Target, the cytoplasmic PAS domain of CitA from Geobacillus thermodenitrificans: GSPEEIGLLYQEKQAILEAIREGIVAINQEGTITMVNQTALKLLGYDNERNVLGTPILQLIPHSRLPEVIRTGQAEYDDEMVLGGETVIADRIPIKNKQGRVIGAVSTFRNK

Starting binder, a nanobody (VHH): EVQLQASGGGLVQPGGSLRLSCAASGIAISSATMSWYRQAPGKQREVVATIHPKGATFYQDSVEGRFTISRDMAKNTVYLQMNSLKPEDTAVYFCNALIFRGGPVNYWGQGTQVTVSS

In silico complex, binder last:
């Protein structure tokens, strides 16, 4: 794809992420945040304009289970947890490459 | 210049209590994510408790129900109240402030030793 096509795909990805009402946070193998939408930012207690990319997940959420999902490669669903003073339901899914190796993990957070 | 001054460590018997303080200057703690970390001998530094800018608190499972992180905005100071202390809580405790300026920026205080021994 051309640089213009890549830019449009990025814009579409960001728009989809912001249209999703659930909070979304993703990390890489090092436990560092690579993706977050505005819903998740609000749950974490940050202004909509703040950028948490590059922050270790455990610094923001010390009880996060995303590093465990990376370690085990096992998804977790329908887990009740407290985040940002609210009770949310979390799903946690490993991100795997074509060879089946875990390269990250993603959480979604929804209201009860 | 941002400075974090941690204090309040000491030697205490199992079941005892201590309160750690982290006085901040150069930043407003109300705009930062404030955390207490600890590092036991031979182990990696770990987050024990975090308080986010809007006041929500999060704890490592091993301390939930025993430790409480809190803030005094007038004194620009963060506290860690540690109750029901156990030998495994023995560590050097560090205060951390996280702010975002085009990305995450961390400031660290000096450690304060907590020793829980019978």
């Amino acid at each position: 794809g051309s640089p213009e096509e890549i830019g449009l795909l990025y814009q579409e990805k960001q728009a989809i992420l912001e249209a999703i009402r659930e909070g979304i946070v993703a990390i890489n193998q090092e436990g560092t945040i690579t993706m977050v939408n505005q819903t998740a930012l609000k749950l974490l207690g940050y202004d909509n304009e703040r950028n948490v990319l590059g922050t270790p997940i455990l610094q923001l959420i010390p009880h996060s289970r995303l590093p465990e999902v990376i370690r085990t490669g096992q998804a977790e669903y329908d887990d009740e947890m407290v985040l940002g003073g609210e009770t949310v339901i979390a799903d946690r899914i490993p991100i795997k490459n074509k060879q089946g190796r875990v390269i990250g993990a993603v959480s979604t957070f929804r209201n009860k | 210049e941002v400075q974090l001054q941690a204090s309040g460590g000491g030697l205490v018997q199992p079941g005892g209590s201590l309160r750690l303080s982290c006085a901040a200057s150069g930043i407003a703690i109300s705009s930062a994510t404030m955390s207490w970390y600890r590092q036991a001998p031979g182990k990696q530094r770990e987050v024990v408790a975090t308080i986010h800018p809007k006041g929500a608190t999060f704890y490592q499972d091993s301390v939930e129900g025993r430790f409480t992180i809190s803030r005094d905005m007038a004194k620009n100071t963060v506290y860690l109240q540690m109750n029901s202390l156990k030998p495994e809580d023995t560590a050097v405790y560090f205060c951390n402030a996280l702010i975002f300026r085009g990305g995450p920026v961390n400031y660290w205080g000096q450690g304060t030793q907590v020793t829980v021994s019978s």

The site on the target comprises helical residues Leu44, Leu58, Gln59 and Leu60, strand residues Val82 and Leu83, and loop residues Gly45 to Asp47, Arg50 to Thr55, Pro62, His63 and Gly84. The nanobody meets it with all three CDR loops and part of its framework. Residues are numbered sequentially along each chain, not by an antibody scheme.

All structures and binding effects here are computational predictions, and none has been measured. Each mutant is made from the working design, the best binder so far, and compared with it. Mutations are always in the binder.

Would the His52→Met/Asn106→His mutant bind better or worse than the starting design?

Prediction: Far worse. In the starting design, binder His52 in CDR2 rests on target Leu60 and hydrogen-bonds to the backbone of Leu44 and Leu60, while binder Asn106 in CDR3 hydrogen-bonds to target Gln59. The mutant has no reliable modelled placement. Methionine lacks histidine's ring nitrogens, and histidine is bulkier than asparagine, so either mutation could be responsible.

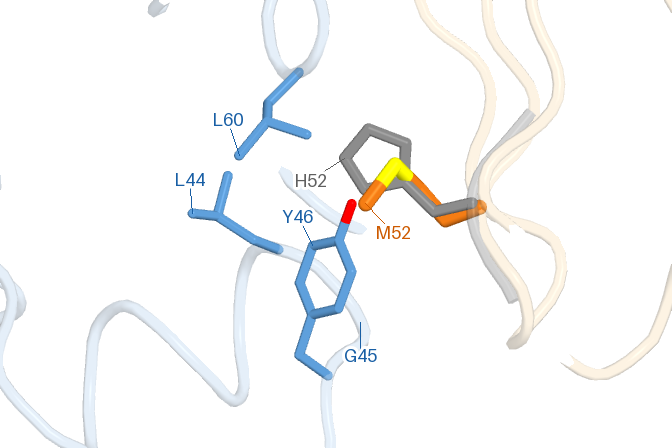
His52→Met, laid onto the earlier pose, with the old side chain gray, the new one orange and target Leu44, Gly45, Tyr46 and Leu60 blue. Here and below, any dashes link polar atoms that lie close in one sampled model; the text goes by what most predictions agree on, which may be fewer bonds.

How does binding shift, if at all, with Pro104→Phe?

Prediction: It shifts sharply downward. Binder Pro104 in CDR3 lies against target Gly54, and with phenylalanine the docking becomes uncertain. Proline is compact and restricts its backbone, so the mutation may both loosen the loop and crowd the target surface.

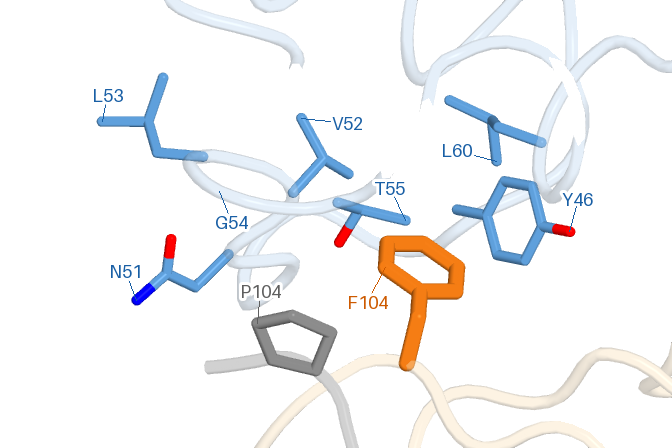
Pro104→Phe near target Leu53, Gly54 and Thr55.

Is the Lys54→Gly/Tyr59→Asp mutant worth synthesizing if the goal is tighter binding?

Prediction: Probably not; binding looks unchanged. Both positions are in CDR2. Binder Lys54 packs against target Gly45, which glycine only brushes, and binder residue 59 grazes target Pro62 and His63 before and after. Binder Phe100 also loses its contact with target Val52. The lost packing seems dispensable, unless one mutation offsets the other.

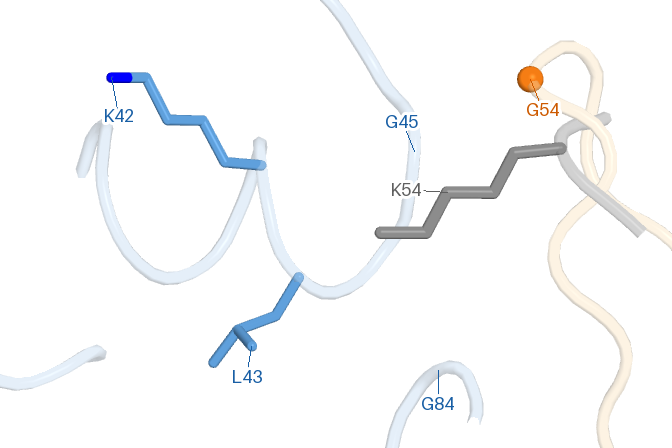
Lys54→Gly near target Lys42, Leu43, Gly45 and Gly84.

Is binding impaired by Ser35→Asp/Phe100→Tyr?

Prediction: Yes, severely. Binder Ser35 in CDR1 sits just at the edge of target Gln59, and binder Phe100 in CDR3 lies across target Tyr46, Arg50, Asn51 and Val52. No dependable complex emerges for the mutant. A charge beside the glutamine may be costly to bury, or the added hydroxyl may not fit, but this pair cannot separate the two.

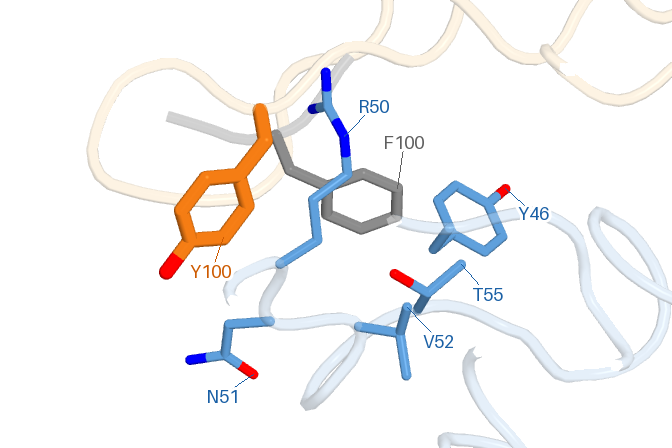
Phe100→Tyr, laid onto the earlier pose, beside target Tyr46, Arg50, Asn51 and Val52.

Is it correct to say that Thr50→Asp/Gly103→Leu outperforms the working design?

Prediction: Incorrect; it underperforms by a wide margin. Binder Thr50 in CDR2 hydrogen-bonds to the backbone of target Gln59 and packs against Pro62, while binder Gly103 in CDR3 skims target Asn51. The mutant finds no convincing pose. Aspartate normally cannot donate a hydrogen bond as threonine does, and leucine adds bulk where there was no side chain. Either could matter.

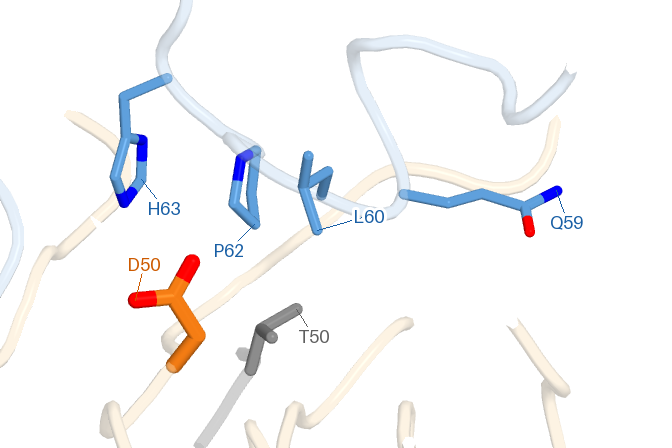
Thr50→Asp near target Gln59, Leu60, Pro62 and His63.

Would Asn106→Arg make the nanobody bind better or worse?

Prediction: Much worse. The short amide of binder Asn106 hydrogen-bonds to target Gln59, and replacing it is enough to leave the complex poorly defined. Arginine can donate hydrogen bonds too, so the likely difficulty is its length or charge. Binder Tyr37 and Asn96 bond to the same glutamine, which may leave little room.

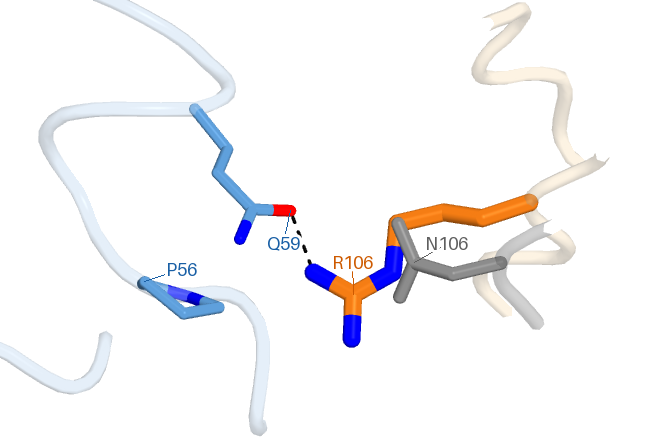
Asn106→Arg beside target Pro56 and Gln59.

Which way, if any, does binding shift with Ser35→Thr?

Prediction: It doesn't shift appreciably. Like serine, threonine at binder position 35 makes only glancing contact with target Gln59. It remains small and neutral and keeps the hydroxyl, and its extra methyl group apparently fits without adding anything useful.

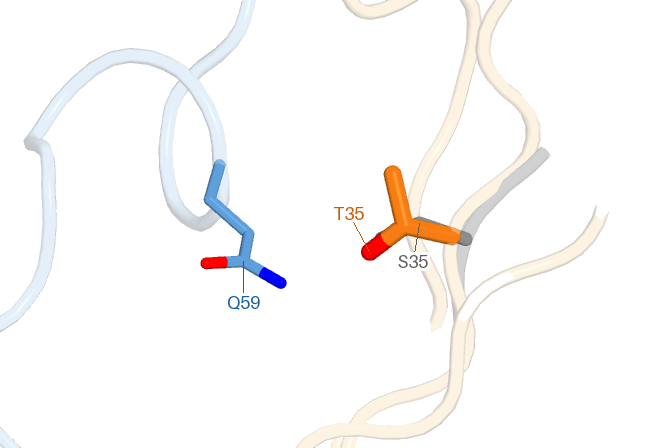
Ser35→Thr beside target Gln59.

For tighter binding, is the Phe58→Ser mutant worth making?

Prediction: No, it probably binds far worse. Binder Phe58 in CDR2 covers target Pro62, His63, Leu83 and Gly84, and with serine the nanobody cannot be placed with confidence. So small a side chain cannot span that patch, which suggests that the ring's broad packing helps anchor the binder.

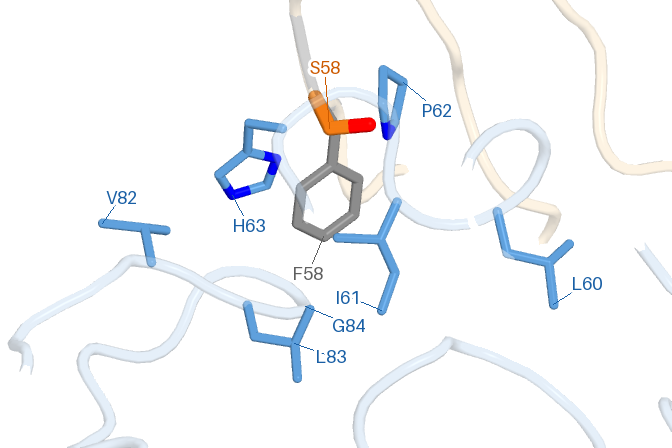
Phe58→Ser, laid onto the earlier pose, facing target Pro62, His63, Leu83 and Gly84.

Does Gly103→Asp impair binding?

Prediction: Yes, greatly. Binder Gly103 has only a faint contact with target Asn51, yet the mutant has no trustworthy pose. That contact does not explain the loss. Glycine may permit a CDR3 backbone shape, or a close approach, that a side chain prevents, which would also fit the earlier leucine mutant.

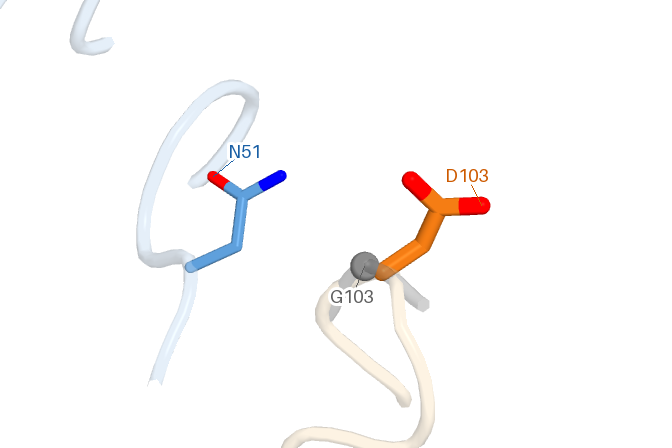
Gly103→Asp, laid onto the earlier pose, near target Asn51.

Is it correct that Tyr59→Glu outperforms the working design?

Prediction: Correct; it outperforms it and becomes the new working design. Binder residue 59 only grazes target Pro62 and His63, whether it is tyrosine or glutamate, so the contacts do not account for the gain. Negative charge is a doubtful explanation, since aspartate here, alongside Lys54→Gly, brought no predicted benefit.

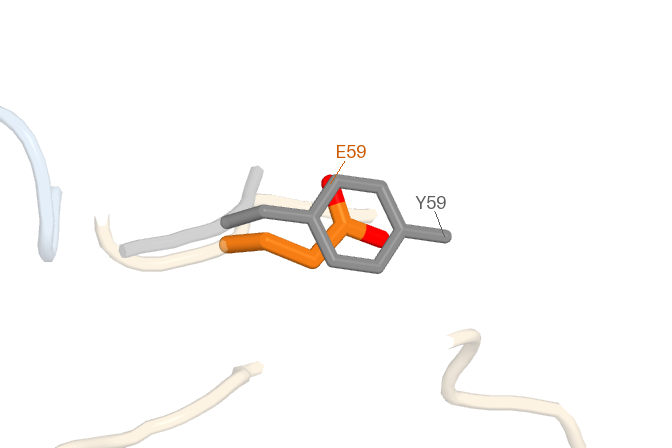
Tyr59→Glu, with no target residue close enough to be drawn.

Would Ser35→Gln/Thr50→Leu bind better or worse than the working design?

Prediction: Far worse. Binder Ser35 borders target Gln59, and binder Thr50 bonds to that residue's backbone while touching target Pro62. The mutant's position on the target is unresolved. Both replacements are larger, and leucine has no hydroxyl for the backbone bond, so crowding and lost bonding are both plausible.

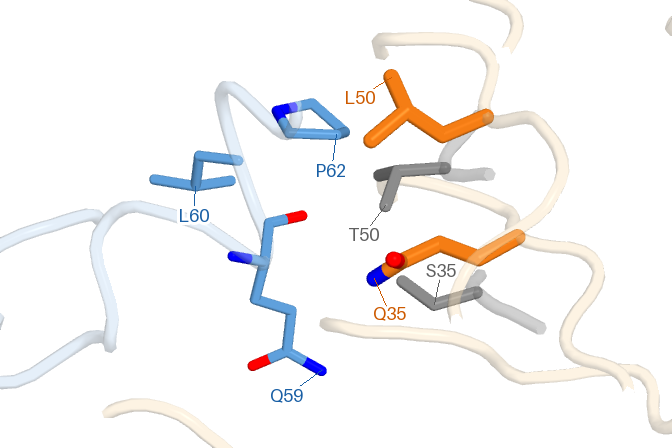
Ser35→Gln/Thr50→Leu around target Gln59, Leu60 and Pro62.

How, if at all, does binding shift with Leu98→Lys/Pro104→Trp?

Prediction: It shifts steeply downward. In the working design, binder Leu98 in CDR3 packs against target Gln59, and binder Pro104 lightly touches target Leu53, Gly54 and Thr55. No reliable arrangement is found for the mutant. Tryptophan may repeat the trouble seen with phenylalanine at 104, so the cost of a charge at 98 remains unknown.

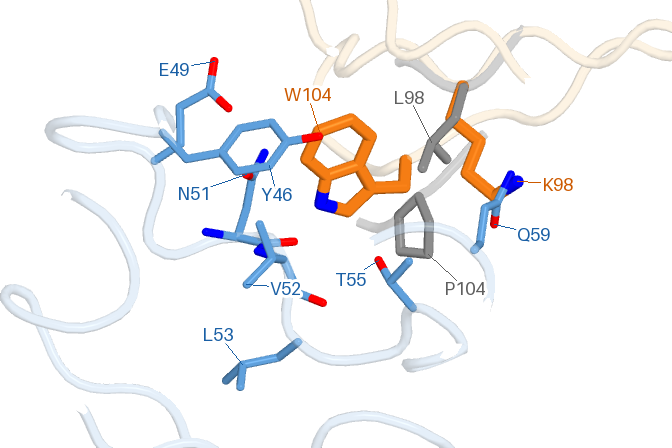
Leu98→Lys/Pro104→Trp, laid onto the earlier pose, near target Tyr46, Leu53, Thr55 and Gln59.

Is Thr33→Leu/Thr57→Ser worth synthesizing in pursuit of tighter binding?

Prediction: Yes, likely worth it, and both mutations enter the working design. Binder Thr33 in CDR1 hydrogen-bonds to target Tyr46, whereas leucine packs against target Gln59 and Leu60. Binder Leu98 gains contact with target Thr55, and binder Phe100 loses contact with target Tyr46. Binder residue 57 in CDR2 has no steady target contact in either form. Added nonpolar packing at 33 is a plausible source of the gain, although the two mutations are not tested apart.

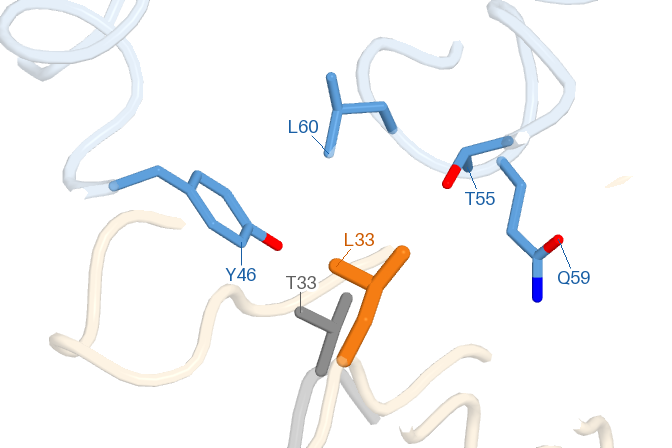
Thr33→Leu among target Tyr46, Thr55, Gln59 and Leu60.

Is binding impaired by Phe58→Leu?

Prediction: Yes, impaired. Leucine at binder position 58 still packs against target Pro62 and His63 but gives up phenylalanine's contacts with Leu83 and Gly84. Binder Gln60, in the framework, also comes away from target Pro62. Together with the serine mutant, this suggests that the position needs the reach of a ring as well as hydrophobicity.

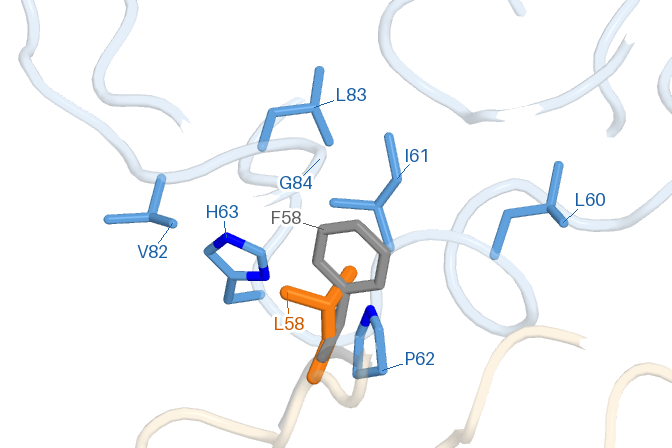
Phe58→Leu facing target Pro62, His63, Leu83 and Gly84.

Would it be correct to say that His52→Tyr outperforms the working design?

Prediction: Incorrect; it underperforms. Binder His52 now packs against target Leu44, Tyr46 and Leu60 and bonds to the backbone of both leucines. Tyrosine keeps only the Leu44 packing and the Leu60 backbone bond. Binder Ala56 gains contact with target Gly84, but binder Leu33 and Tyr37 stop packing on target Gln59, and binder Thr50 loses its bond to that residue's backbone. The larger ring seems to nudge the binder off the glutamine.

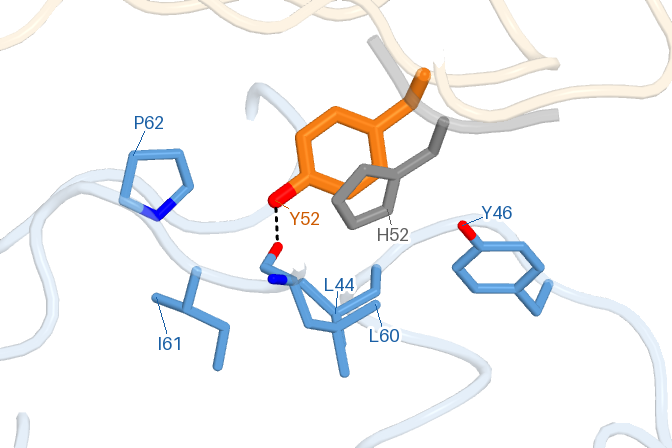
His52→Tyr near target Leu44, Tyr46 and Leu60.

Would the Leu33→Thr/Asn106→Glu mutant bind better or worse than the working design?

Prediction: Much worse. Binder Leu33 packs against target Gln59 and Leu60, and binder Asn106 hydrogen-bonds to that same glutamine. The mutant does not settle into a credible pose. Earlier designs dock well with threonine at 33, so suspicion falls on glutamate at 106, which is longer than asparagine, charged and without its amide donor. The reversion may contribute too.

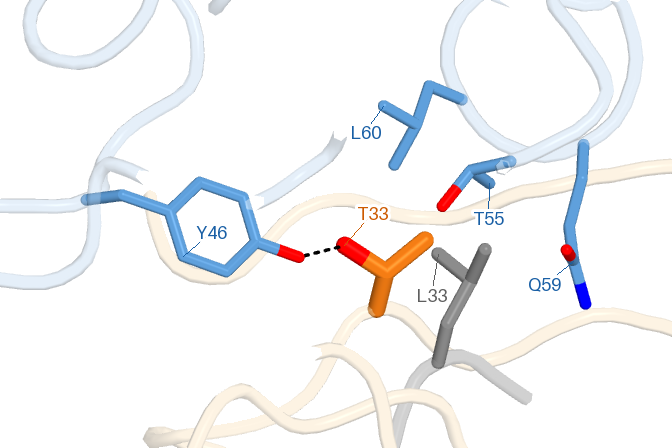
Leu33→Thr near target Tyr46, Thr55, Gln59 and Leu60.

Does binding shift with Glu59→Gln, and if so, which way?

Prediction: It stays about the same, and the working design keeps glutamate. Binder residue 59 remains at the fringe of target Pro62 and His63, while binder His52 loses its packing on target Leu44. The neutral amide does about as well as the acid, which argues against an important role for the charge.

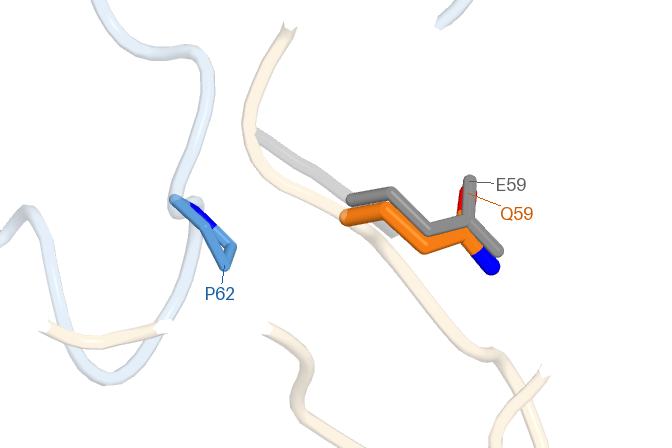
Glu59→Gln near target Pro62.

If tighter binding is the goal, is Phe58→Tyr worth synthesizing?

Prediction: Yes, likely worth it, and it becomes the working design. Tyrosine at binder position 58 keeps the packing on target Pro62, His63 and Leu83, and hydrogen-bonds to the backbone of Gly84, where phenylalanine only packs. Binder His52 trades its bond and packing with target Leu44 for a hydrogen bond to target Tyr46, and binder Pro53 loses contact with Tyr46. The gain probably comes from keeping the ring while adding a hydroxyl within reach of the backbone.

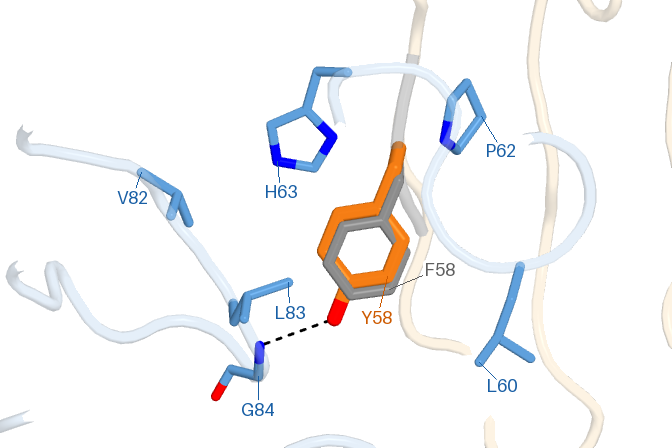
Phe58→Tyr facing target Pro62, His63, Leu83 and Gly84.

Is binding impaired by Ile29→Val/Glu59→Tyr?

Prediction: No, it is preserved, though not improved, so neither mutation is kept. Binder residue 29 in CDR1 has no lasting target contact in either form, and binder residue 59 still only skirts target Pro62 and His63. A salt bridge between binder Lys54 and target Asp47 disappears. Restoring tyrosine at no evident cost suggests that glutamate's earlier advantage depends on context, unless valine compensates.

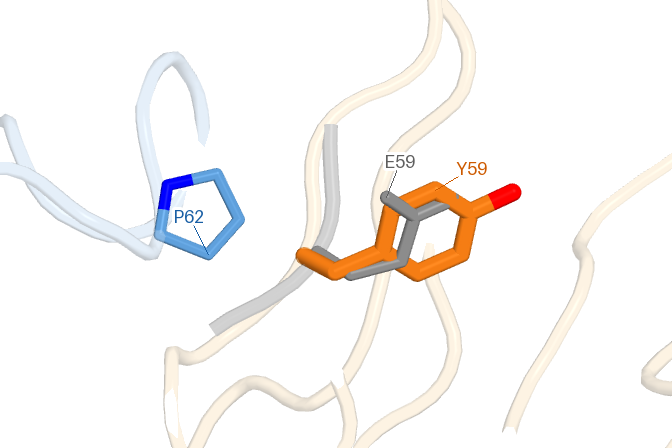
Glu59→Tyr near target Pro62.

The best design overall carries Thr33→Leu/Thr57→Ser/Phe58→Tyr/Tyr59→Glu. It has a confidently modelled interface and is predicted to bind far better than the start.

Final binder: EVQLQASGGGLVQPGGSLRLSCAASGIAISSALMSWYRQAPGKQREVVATIHPKGASYEQDSVEGRFTISRDMAKNTVYLQMNSLKPEDTAVYFCNALIFRGGPVNYWGQGTQVTVSS

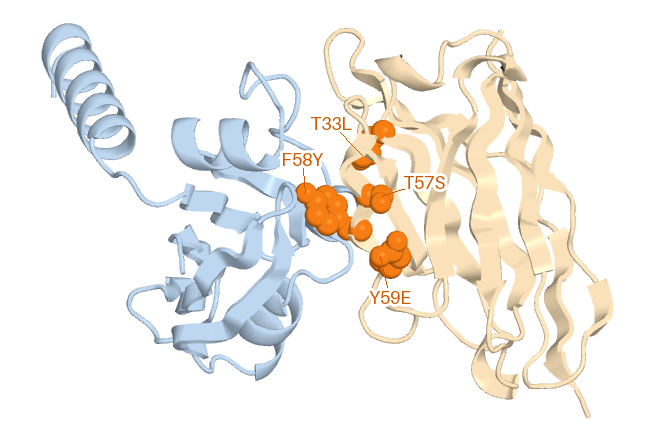
The whole final complex, with the target pale blue, the binder pale orange and side chains that differ from the start as orange spheres.

The predictions favor a binder that closely surrounds target Gln59. Binder Tyr37, Asn96 and Asn106 hydrogen-bond to it, Thr50 bonds to its backbone, and Leu33 and Leu98 pack against it. Neutral polar groups flanked by nonpolar packing appear to suit this spot, with a short amide at binder position 106 and a small side chain, serine or threonine, at 35.

They also favor an aromatic ring at binder position 58 over target Pro62, His63 and Leu83, preferably tyrosine, which bonds to the Gly84 backbone. Histidine is the preferred residue of those tried at 52, where it bonds to target Tyr46 and the Leu60 backbone. In the final model, binder Phe100 covers target Arg50, Asn51 and Val52, and framework Val47 rests on target Leu58 and Pro62. Binder positions 29, 54 and 59 look more forgiving.

The predictions disfavor shrinking the ring at binder position 58, enlarging the one at 52, and replacing Gly103 or Pro104, however slight their contacts appear. Larger or charged side chains around target Gln59 also look risky, most clearly at binder position 106; at 35, 50 and 98, the evidence comes only from paired mutations.